# Designing a minibinder for an ArnR1-like winged helix domain

The target, an ArnR1-like winged helix-turn-helix domain from Candidatus Methanomassiliicoccus intestinalis: MELDKHQQAMIKHLFKNGRMKKSEVYTVVPTGGNRARKLDEMKSWGFVTYDLRKYENNTTFVELTEKGKMIAQRLIEIDQISEGKVPENQVL

The starting binder, 71 residues long: MSEEEKKFFAENFSDEELIRLAKMALQFIISQPGGRIDKPALQFANMLIDILVERLKERQKKKKGGKKENN

The two are predicted to dock like this:
């Protein structure tokens, strides 16, 4: 239904830094926070895609979809506005 | 979205109310299946955010144009 604070942290992290290893996405959520399940939910909602690289030690990379990028951008803008800040790089 | 709609929301809603409405529109998009994006809901959220940004920019212009204010 709604992205929780951990899922919002992961989507914002991906938006700011781009495609990254799944393990790097998890770094913004405390251990024991059901990080794998929460990220899988975002994949099922169409926010992220997984790219398994069998020839890179079975590393899974994560990337925002277009839907994920649009939502992450708007959530970041709302956070900045709530802090009294003009959103950066929104209109350059 | 029309400029008339934007003016209505800009004149009648507080920052807090606009933020709440924008989050509701984003939540509606989140509830859509798969990677589909409801364009009207996204456009509505963008309009509300645009109003909020314009208000913030006006506040910053007053700070810069008026005087140096510390603490």
């Amino acid at each position: 239904m709604e992205l929780d604070k951990h899922q919002q942290a992961m989507i914002k992290h991906l938006f700011k830094n781009g495609r990254m290893k799944k393990s790097e996405v998890y770094t913004v959520v405390p251990t024991g926070g059901n990080r794998a399940r929460k990220l899988d939910e975002m994949k099922s909602w169409g926010f992220v895609t997984y790219d398994l690289r069998k020839y890179e030690n079975n590393t899974t990379f994560v990337e925002l979809t277009e839907k994920g990028k649009m939502i992450a951008q708007r959530l970041i803008e709302i956070d900045q506005i709530s802090e009294g800040k003009v959103p950066e790089n929104q209109v350059l | 979205m029309s400029e008339e709609e934007k003016k209505f929301f800009a004149e009648n809603f507080s920052d807090e109310e606009l933020i709440r409405l924008a989050k509701m529109a984003l939540q509606f998009i989140i509830s859509q299946p798969g990677g589909r994006i409801d364009k009207p809901a996204l456009q509505f959220a963008n309009m509300l955010i645009d109003i909020l940004v314009e208000r913030l920019k006006e506040r910053q212009k007053k700070k810069k144009g008026g005087k140096k204010e510390n603490n």

The target site combines helical residues, including K67, M70, I71, R74, L75, I78 and I81, with loop residues such as M1, F47 and V86. The binder meets it with helix 2, helix 3 and the loop between them.

All structures and binding effects here are computed from predicted models, not measured. Each candidate is compared with the baseline, the best design so far. Changed residues always belong to the binder, and the partners they touch belong to the target.

## 1. G35->R, I49->Y, L52->F

Loop residue G35 grazes the target's G46 and K67. On helix 3, I49 packs against R74, E77 and I78, and L52 against I81. Does this candidate match, exceed or fall short of the baseline?

Result: Predicted binding falls far short, and no reliable pose emerges. The aromatic rings may crowd the helical contact, though R35 could also contribute.

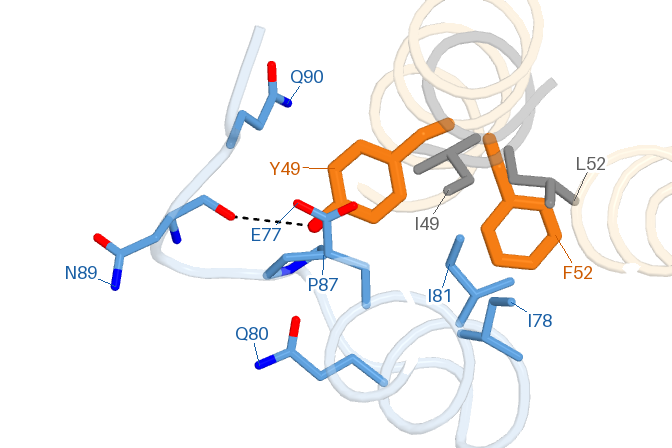
I49->Y and L52->F near target I78 and I81, with old side chains gray, new ones orange and target residues blue. Dashes in these pictures mark polar contacts in a single prediction; a bond that most other predictions lack is treated as absent in the text.

## 2. L42->A, I49->A, L52->A

On helix 3, L42 brushes M70 and R74, while I49 and L52 cover the patch from R74 to I81. What happens to binding with alanine at all three?

Result: Predicted binding drops sharply, leaving no dependable pose. Methyl groups probably bury too little of this surface.

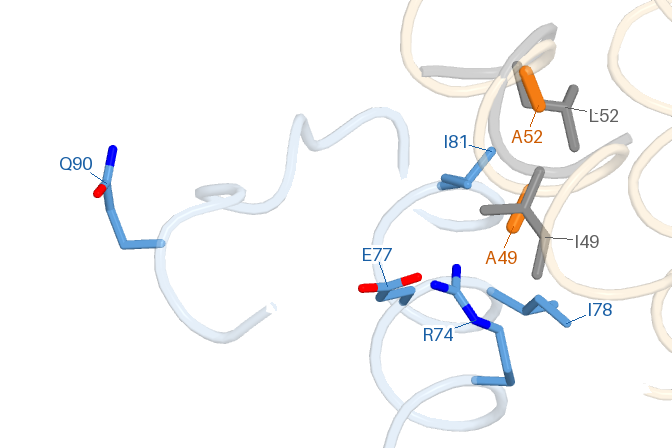
I49->A and L52->A beside target R74, I78 and I81.

## 3. K23->S, P33->S

K23 on helix 2 lies against I78, and loop residue P33 has no steady partner. Does this candidate lose affinity?

Result: Yes, predicted affinity falls, and the pose is uncertain. Serine may lack the lysine's reach or the proline's ability to stiffen the loop.

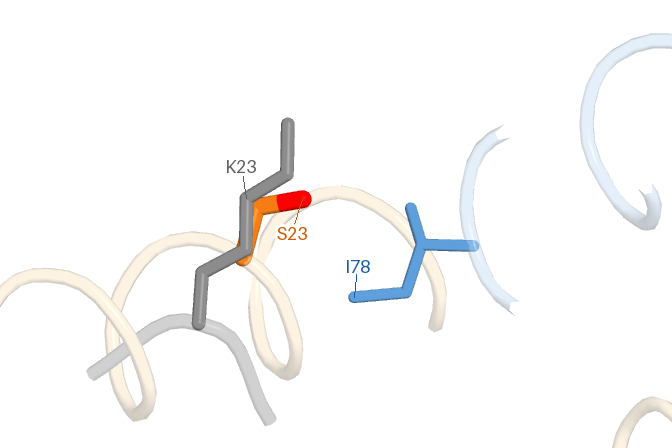
K23->S beside target I78.

## 4. S2->T, N46->D, Q60->K

S2, near the binder's start, has no steady contact. On helix 3, N46 hydrogen-bonds to R74 and Q60 rests on V86. Would these changes hurt binding?

Result: No, they are predicted to help, and all three enter the baseline. D46 forms a salt bridge with R74, T2 stays clear, and K60 only skims V86. The charge pair is the likeliest cause, though it is not tested alone.

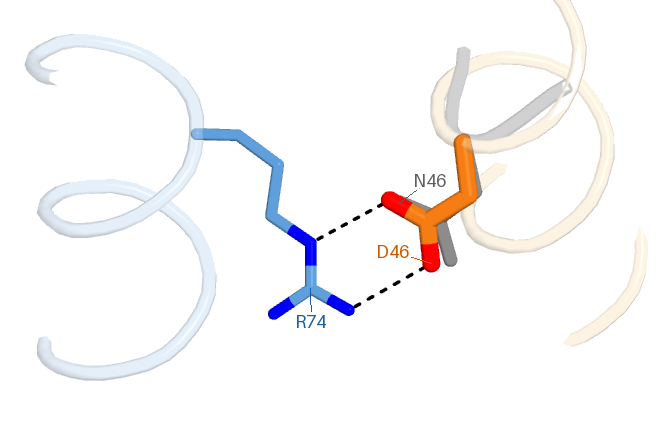
N46->D beside target R74.

## 5. G35->Y, I37->R, D46->E

In the loop, G35 grazes G46 and K67, and I37 packs against K67 and M70. D46 pairs with R74. Is this candidate a weaker binder?

Result: Yes, it is predicted to be weaker. E46 keeps the salt bridge and binder D38 gains one with K67, but Y35 and R37 find no steady partner. Binder I29 and Q32 lose their backbone bonds to K67, and I30 leaves I71. Arginine near the positive K67 may unsettle the loop.

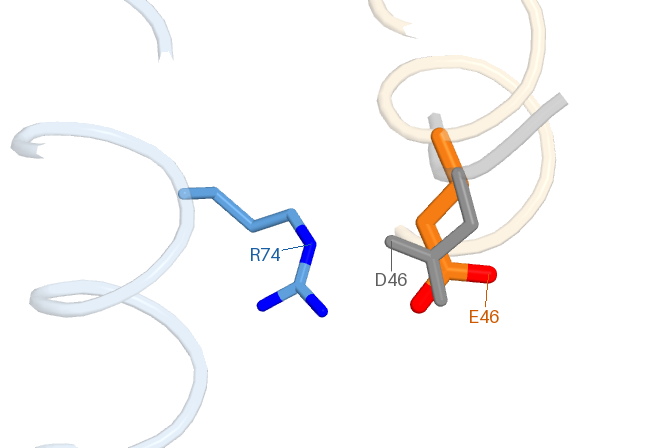
D46->E beside target R74.

## 6. L26->G, I29->D

On helix 2, L26 nestles against I71, R74 and L75. I29 touches I71, and its backbone bonds to K67. How does this candidate compare with the baseline?

Result: Predicted binding is far poorer, with no reliable pose. Both changes remove nonpolar packing, and glycine may also loosen the helix.

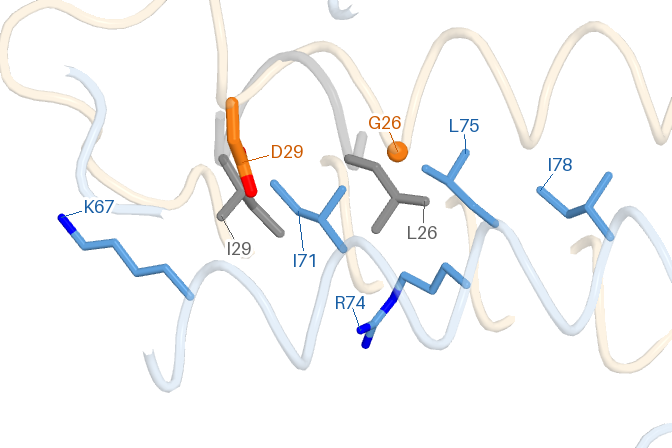
L26->G and I29->D near target K67, I71, R74 and L75.

## 7. I29->T, I30->M, L42->T

I29 contacts K67 and I71, its helix 2 neighbor I30 packs against L3, F47 and I71, and L42 meets M70 and R74. What do these changes do to binding?

Result: Predicted binding decreases. M30 keeps its partners, but T29 only grazes I71 and T42 only grazes R74. Binder L26 loses I71 and L75, and Q32 loses its K67 bond. The smaller threonines may seat the helices less snugly.

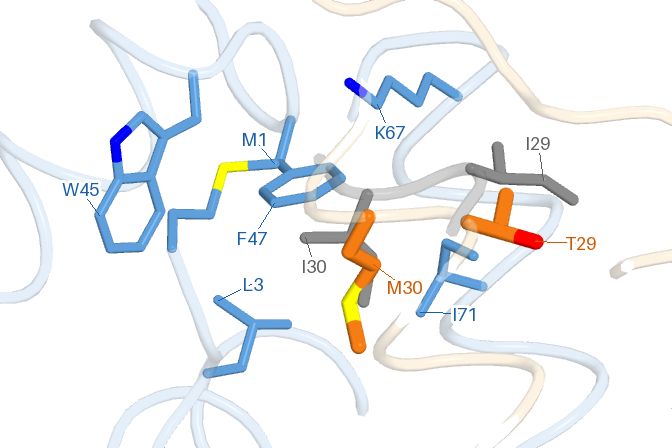
I29->T and I30->M near target L3, F47, K67 and I71.

## 8. G34->V, D50->L, V53->I

The loop backbone at G34 bonds to K67. On helix 3, D50 has no steady partner, and V53 touches I81 and P87. Is affinity lost?

Result: No, predicted affinity is about the same, and the baseline stays. V34 trades the bond for packing on G46, and L50 remains free. I53 keeps both partners, suggesting room for an extra carbon.

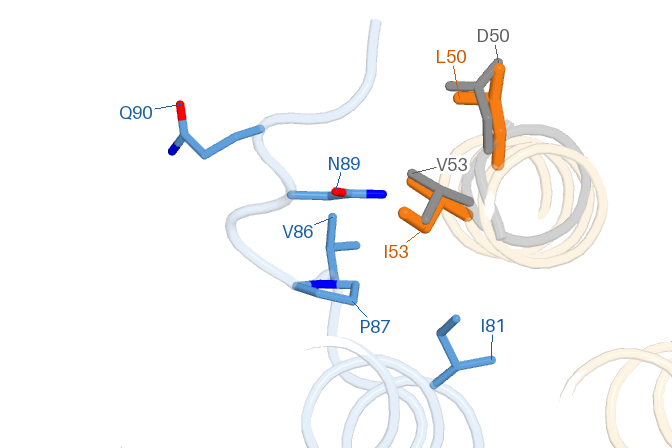
V53->I and D50->L near target I81 and P87.

## 9. D46->E, D50->P, V53->F

Along helix 3, D46 pairs with R74, D50 is free, and V53 meets I81 and P87. Would this combination hurt?

Result: Yes, it is predicted to hurt badly, and no trustworthy pose appears. A mid-helix proline probably disrupts the backbone, and F53 may be too bulky.

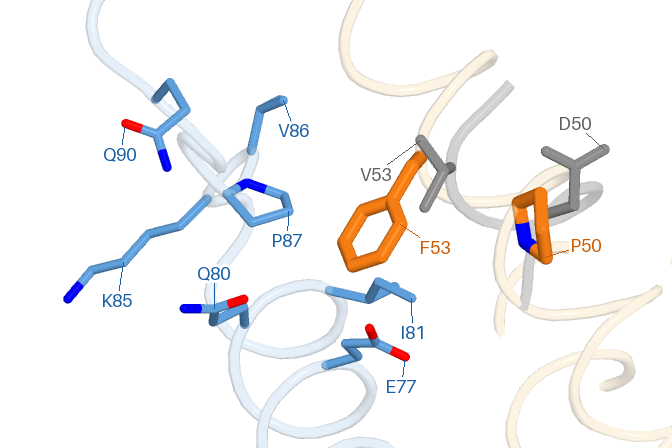
V53->F and D50->P near target I81, V86 and P87.

## 10. G34->H, G35->Y, I37->A

In the loop, G34 bonds to K67, G35 skims G46 and K67, and I37 covers K67 and M70. Do these changes weaken the binder?

Result: No, predicted binding is essentially unchanged, so the baseline stays. H34 and A37 lack steady contacts, and binder I30 loses I71. Y35 now packs on M70 and binder D38 pairs with K67, which may compensate.

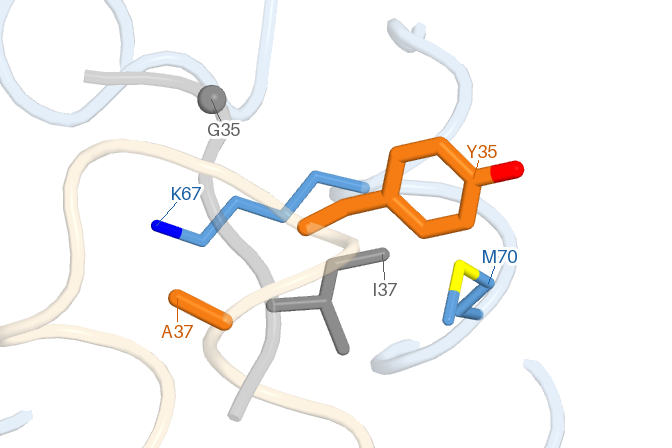
I37->A and G35->Y near target K67 and M70, with the old binder laid onto the new pose.

## 11. I37->V, D50->Y

I37 lies against K67 and M70, while D50 has no steady contact. Does this candidate match, exceed or fall short of the baseline?

Result: It roughly matches in predicted binding and is not carried forward. V37 keeps both partners and Y50 finds none, so a slightly smaller nonpolar residue seems adequate at 37.

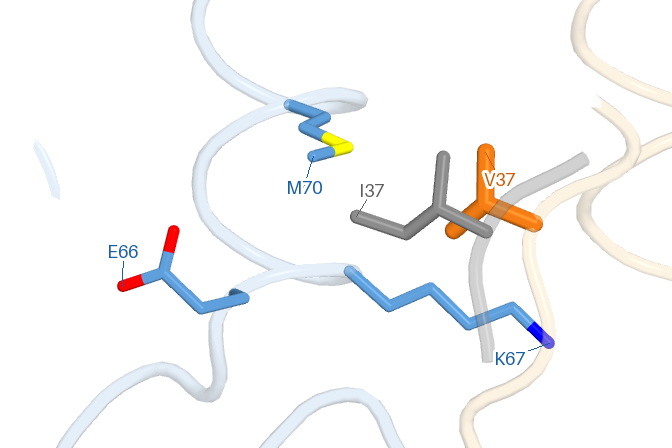
I37->V beside target K67 and M70.

## 12. Q32->R, I49->V, K60->R

The loop backbone at Q32 bonds to K67, I49 packs against R74 and I78, and K60 skims V86. What happens to binding?

Result: Predicted binding falls steeply. R60 packs on V86, but V49 keeps only I78 and R32 merely grazes K67. Binder L26 loses I71, and I29 loses its K67 bond. Charge repulsion at 32 and thinner packing at 49 are both plausible causes.

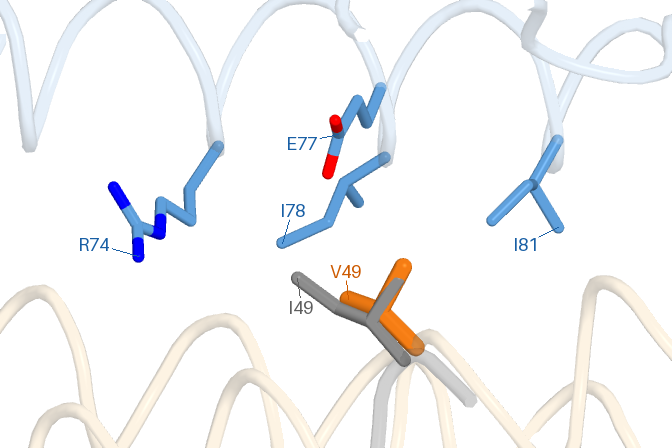
I49->V beside target R74 and I78.

## 13. L26->Y, Q32->K, I49->S

L26 contacts I71, R74 and L75, Q32 bonds to K67, and I49 meets R74 and I78. Does this candidate lose affinity?

Result: Yes, the predicted loss is large, with no dependable pose. Tyrosine may fit poorly, serine offers little nonpolar surface, and lysine puts positive charge near K67.

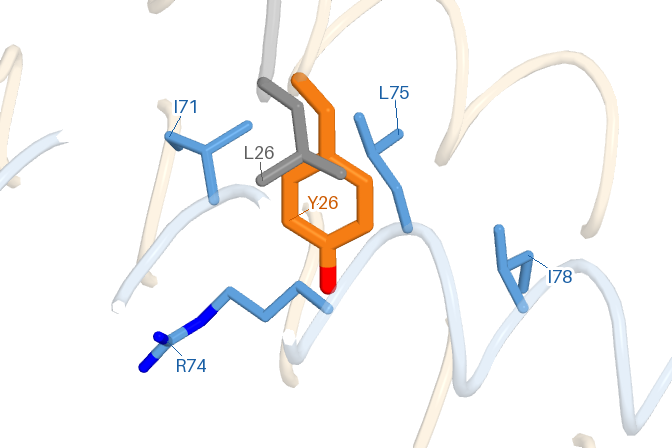
L26->Y beside target I71, R74 and L75.

## 14. L26->W, I29->Q, I37->K

L26 sits against I71, R74 and L75, I29 against K67 and I71, and I37 against K67 and M70. Would these changes hurt binding?

Result: Yes, severely in the prediction, and the pose is unresolved. With glycine, tyrosine and tryptophan all in poorer candidates, position 26 seems to suit leucine's size, although Q29 and K37 also replace nonpolar contacts.

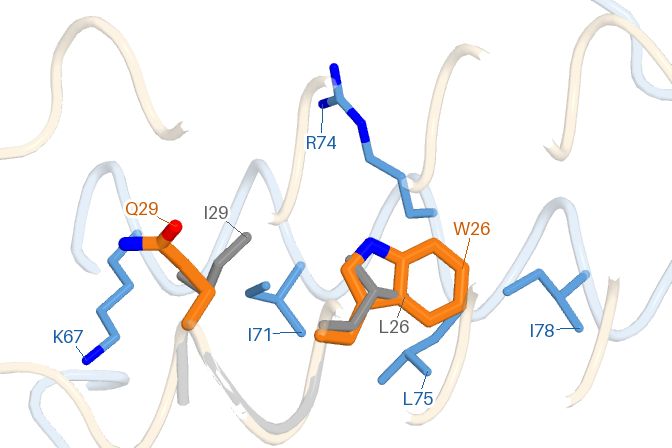
L26->W and I29->Q near target K67, I71 and L75, with the candidate laid onto the earlier design's pose.

## 15. G34->A, L42->E

G34 bonds to K67 through its backbone, and L42 packs against M70 and R74. Is this candidate a weaker binder?

Result: No, it is predicted to be stronger and becomes the baseline. E42 keeps M70 and adds a salt bridge with R74, while A34 packs on W45. Binder I29 gains M70, and the backbones of P33 and R36 bond to K67. The added charge pair and the reseated loop may both help.

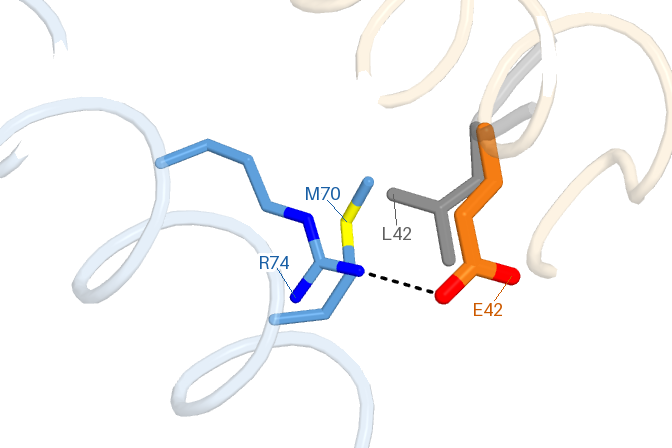
L42->E beside target M70 and R74.

## 16. I37->Q, L52->V

I37 now touches E66, K67 and M70, and L52 rests on I81. How does this candidate compare with the baseline?

Result: It falls far short in predicted binding and has no reliable pose. Valine may not reach I81, and glutamine makes a nonpolar contact polar.

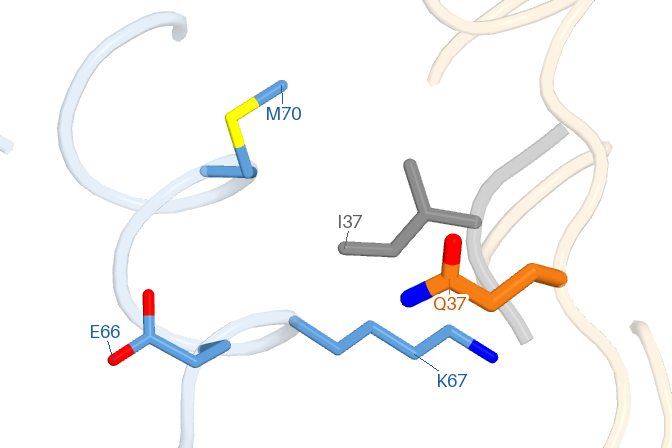
I37->Q beside target E66, K67 and M70.

## 17. I19->T, L52->F, K60->V

I19 on helix 2 brushes I78 and S82, and L52 packs against I81. K60 touches V86 and bonds to the backbone of G84. What do these changes do to binding?

Result: Predicted binding drops heavily, leaving the pose uncertain. Valine cannot make the lysine's side-chain bond. Larger and smaller residues at 52 both accompany losses, suggesting a close fit for leucine.

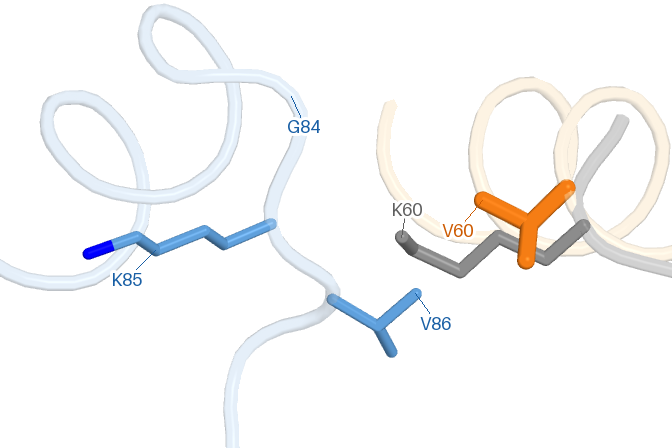
K60->V near target G84 and V86, with the candidate laid onto the earlier design's pose.

## 18. S31->D, A45->L, D50->K

S31 on helix 2, and A45 and D50 on helix 3, all lack steady contacts. Does this candidate lose affinity?

Result: No, it makes a large predicted gain and becomes the baseline. D31 bonds to the backbone of M1, L45 packs on R74, and K50 stays free. Binder Q27 also bonds to M1, and I19 packs on I81. Binder Q27, I29 and E42 lose packing on E2, I71 and M70, respectively. Giving unused positions a partner probably helps, though no single change can be credited.

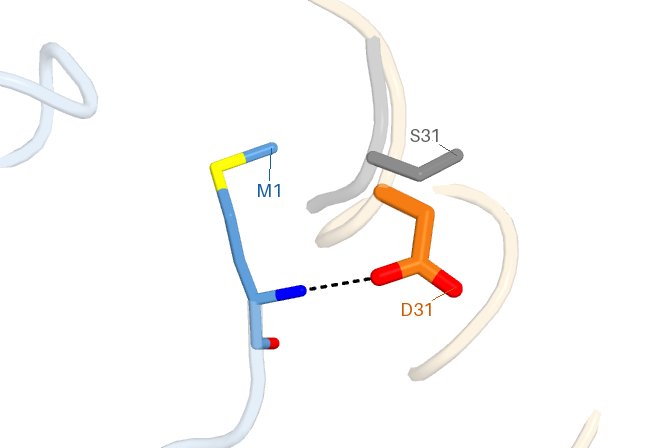
S31->D beside target M1.

## The best design

Candidate 18 is the best overall: MTEEEKKFFAENFSDEELIRLAKMALQFIIDQPAGRIDKPAEQFLDMLIKILVERLKERKKKKKGGKKENN

It carries S2->T, S31->D, G34->A, L42->E, A45->L, N46->D, D50->K and Q60->K. Its interface is confidently modelled, and its predicted binding far exceeds that of the start.

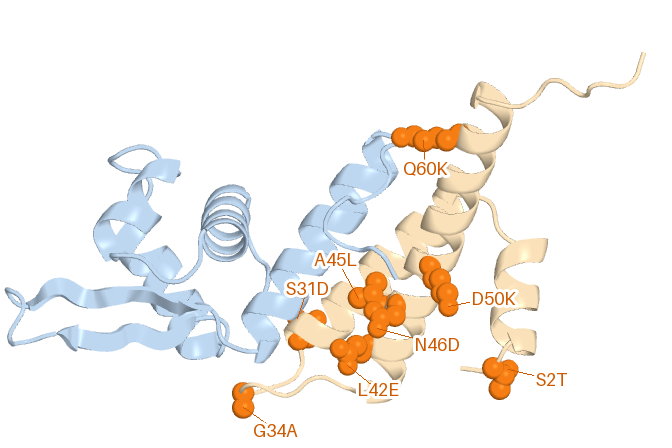
The final complex, with the target pale blue, the binder pale orange and side chains that differ from the start as orange spheres.

## What this target wants

The predictions favor medium-sized nonpolar side chains along the target's helical face. Binder L26 covers I71, R74 and L75, I29 meets M70, I30 reaches M1, F47 and I71, and I37 lies on K67 and M70. L52, V53 and L56 cover the region from I81 to P87, with long lysines at 23, 57 and 60 resting on I78 or V86.

Around target R74, they favor acid and nonpolar packing together, from binder D46 and L45. E42 and I49 also seem worth keeping, though neither is among the final model's main contacts. Target K67 takes hydrogen bonds from the binder's backbone at 29, 32 and 36, while the backbone of target M1 suits polar Q27 and D31.

Positions 34 and 50 tolerate variety. The predictions argue against resizing 26, 49 or 52, placing polar residues at 29 or 37, adding positive charge at 32, or putting proline in helix 3. Because the changes come in groups, each of these preferences is an inference.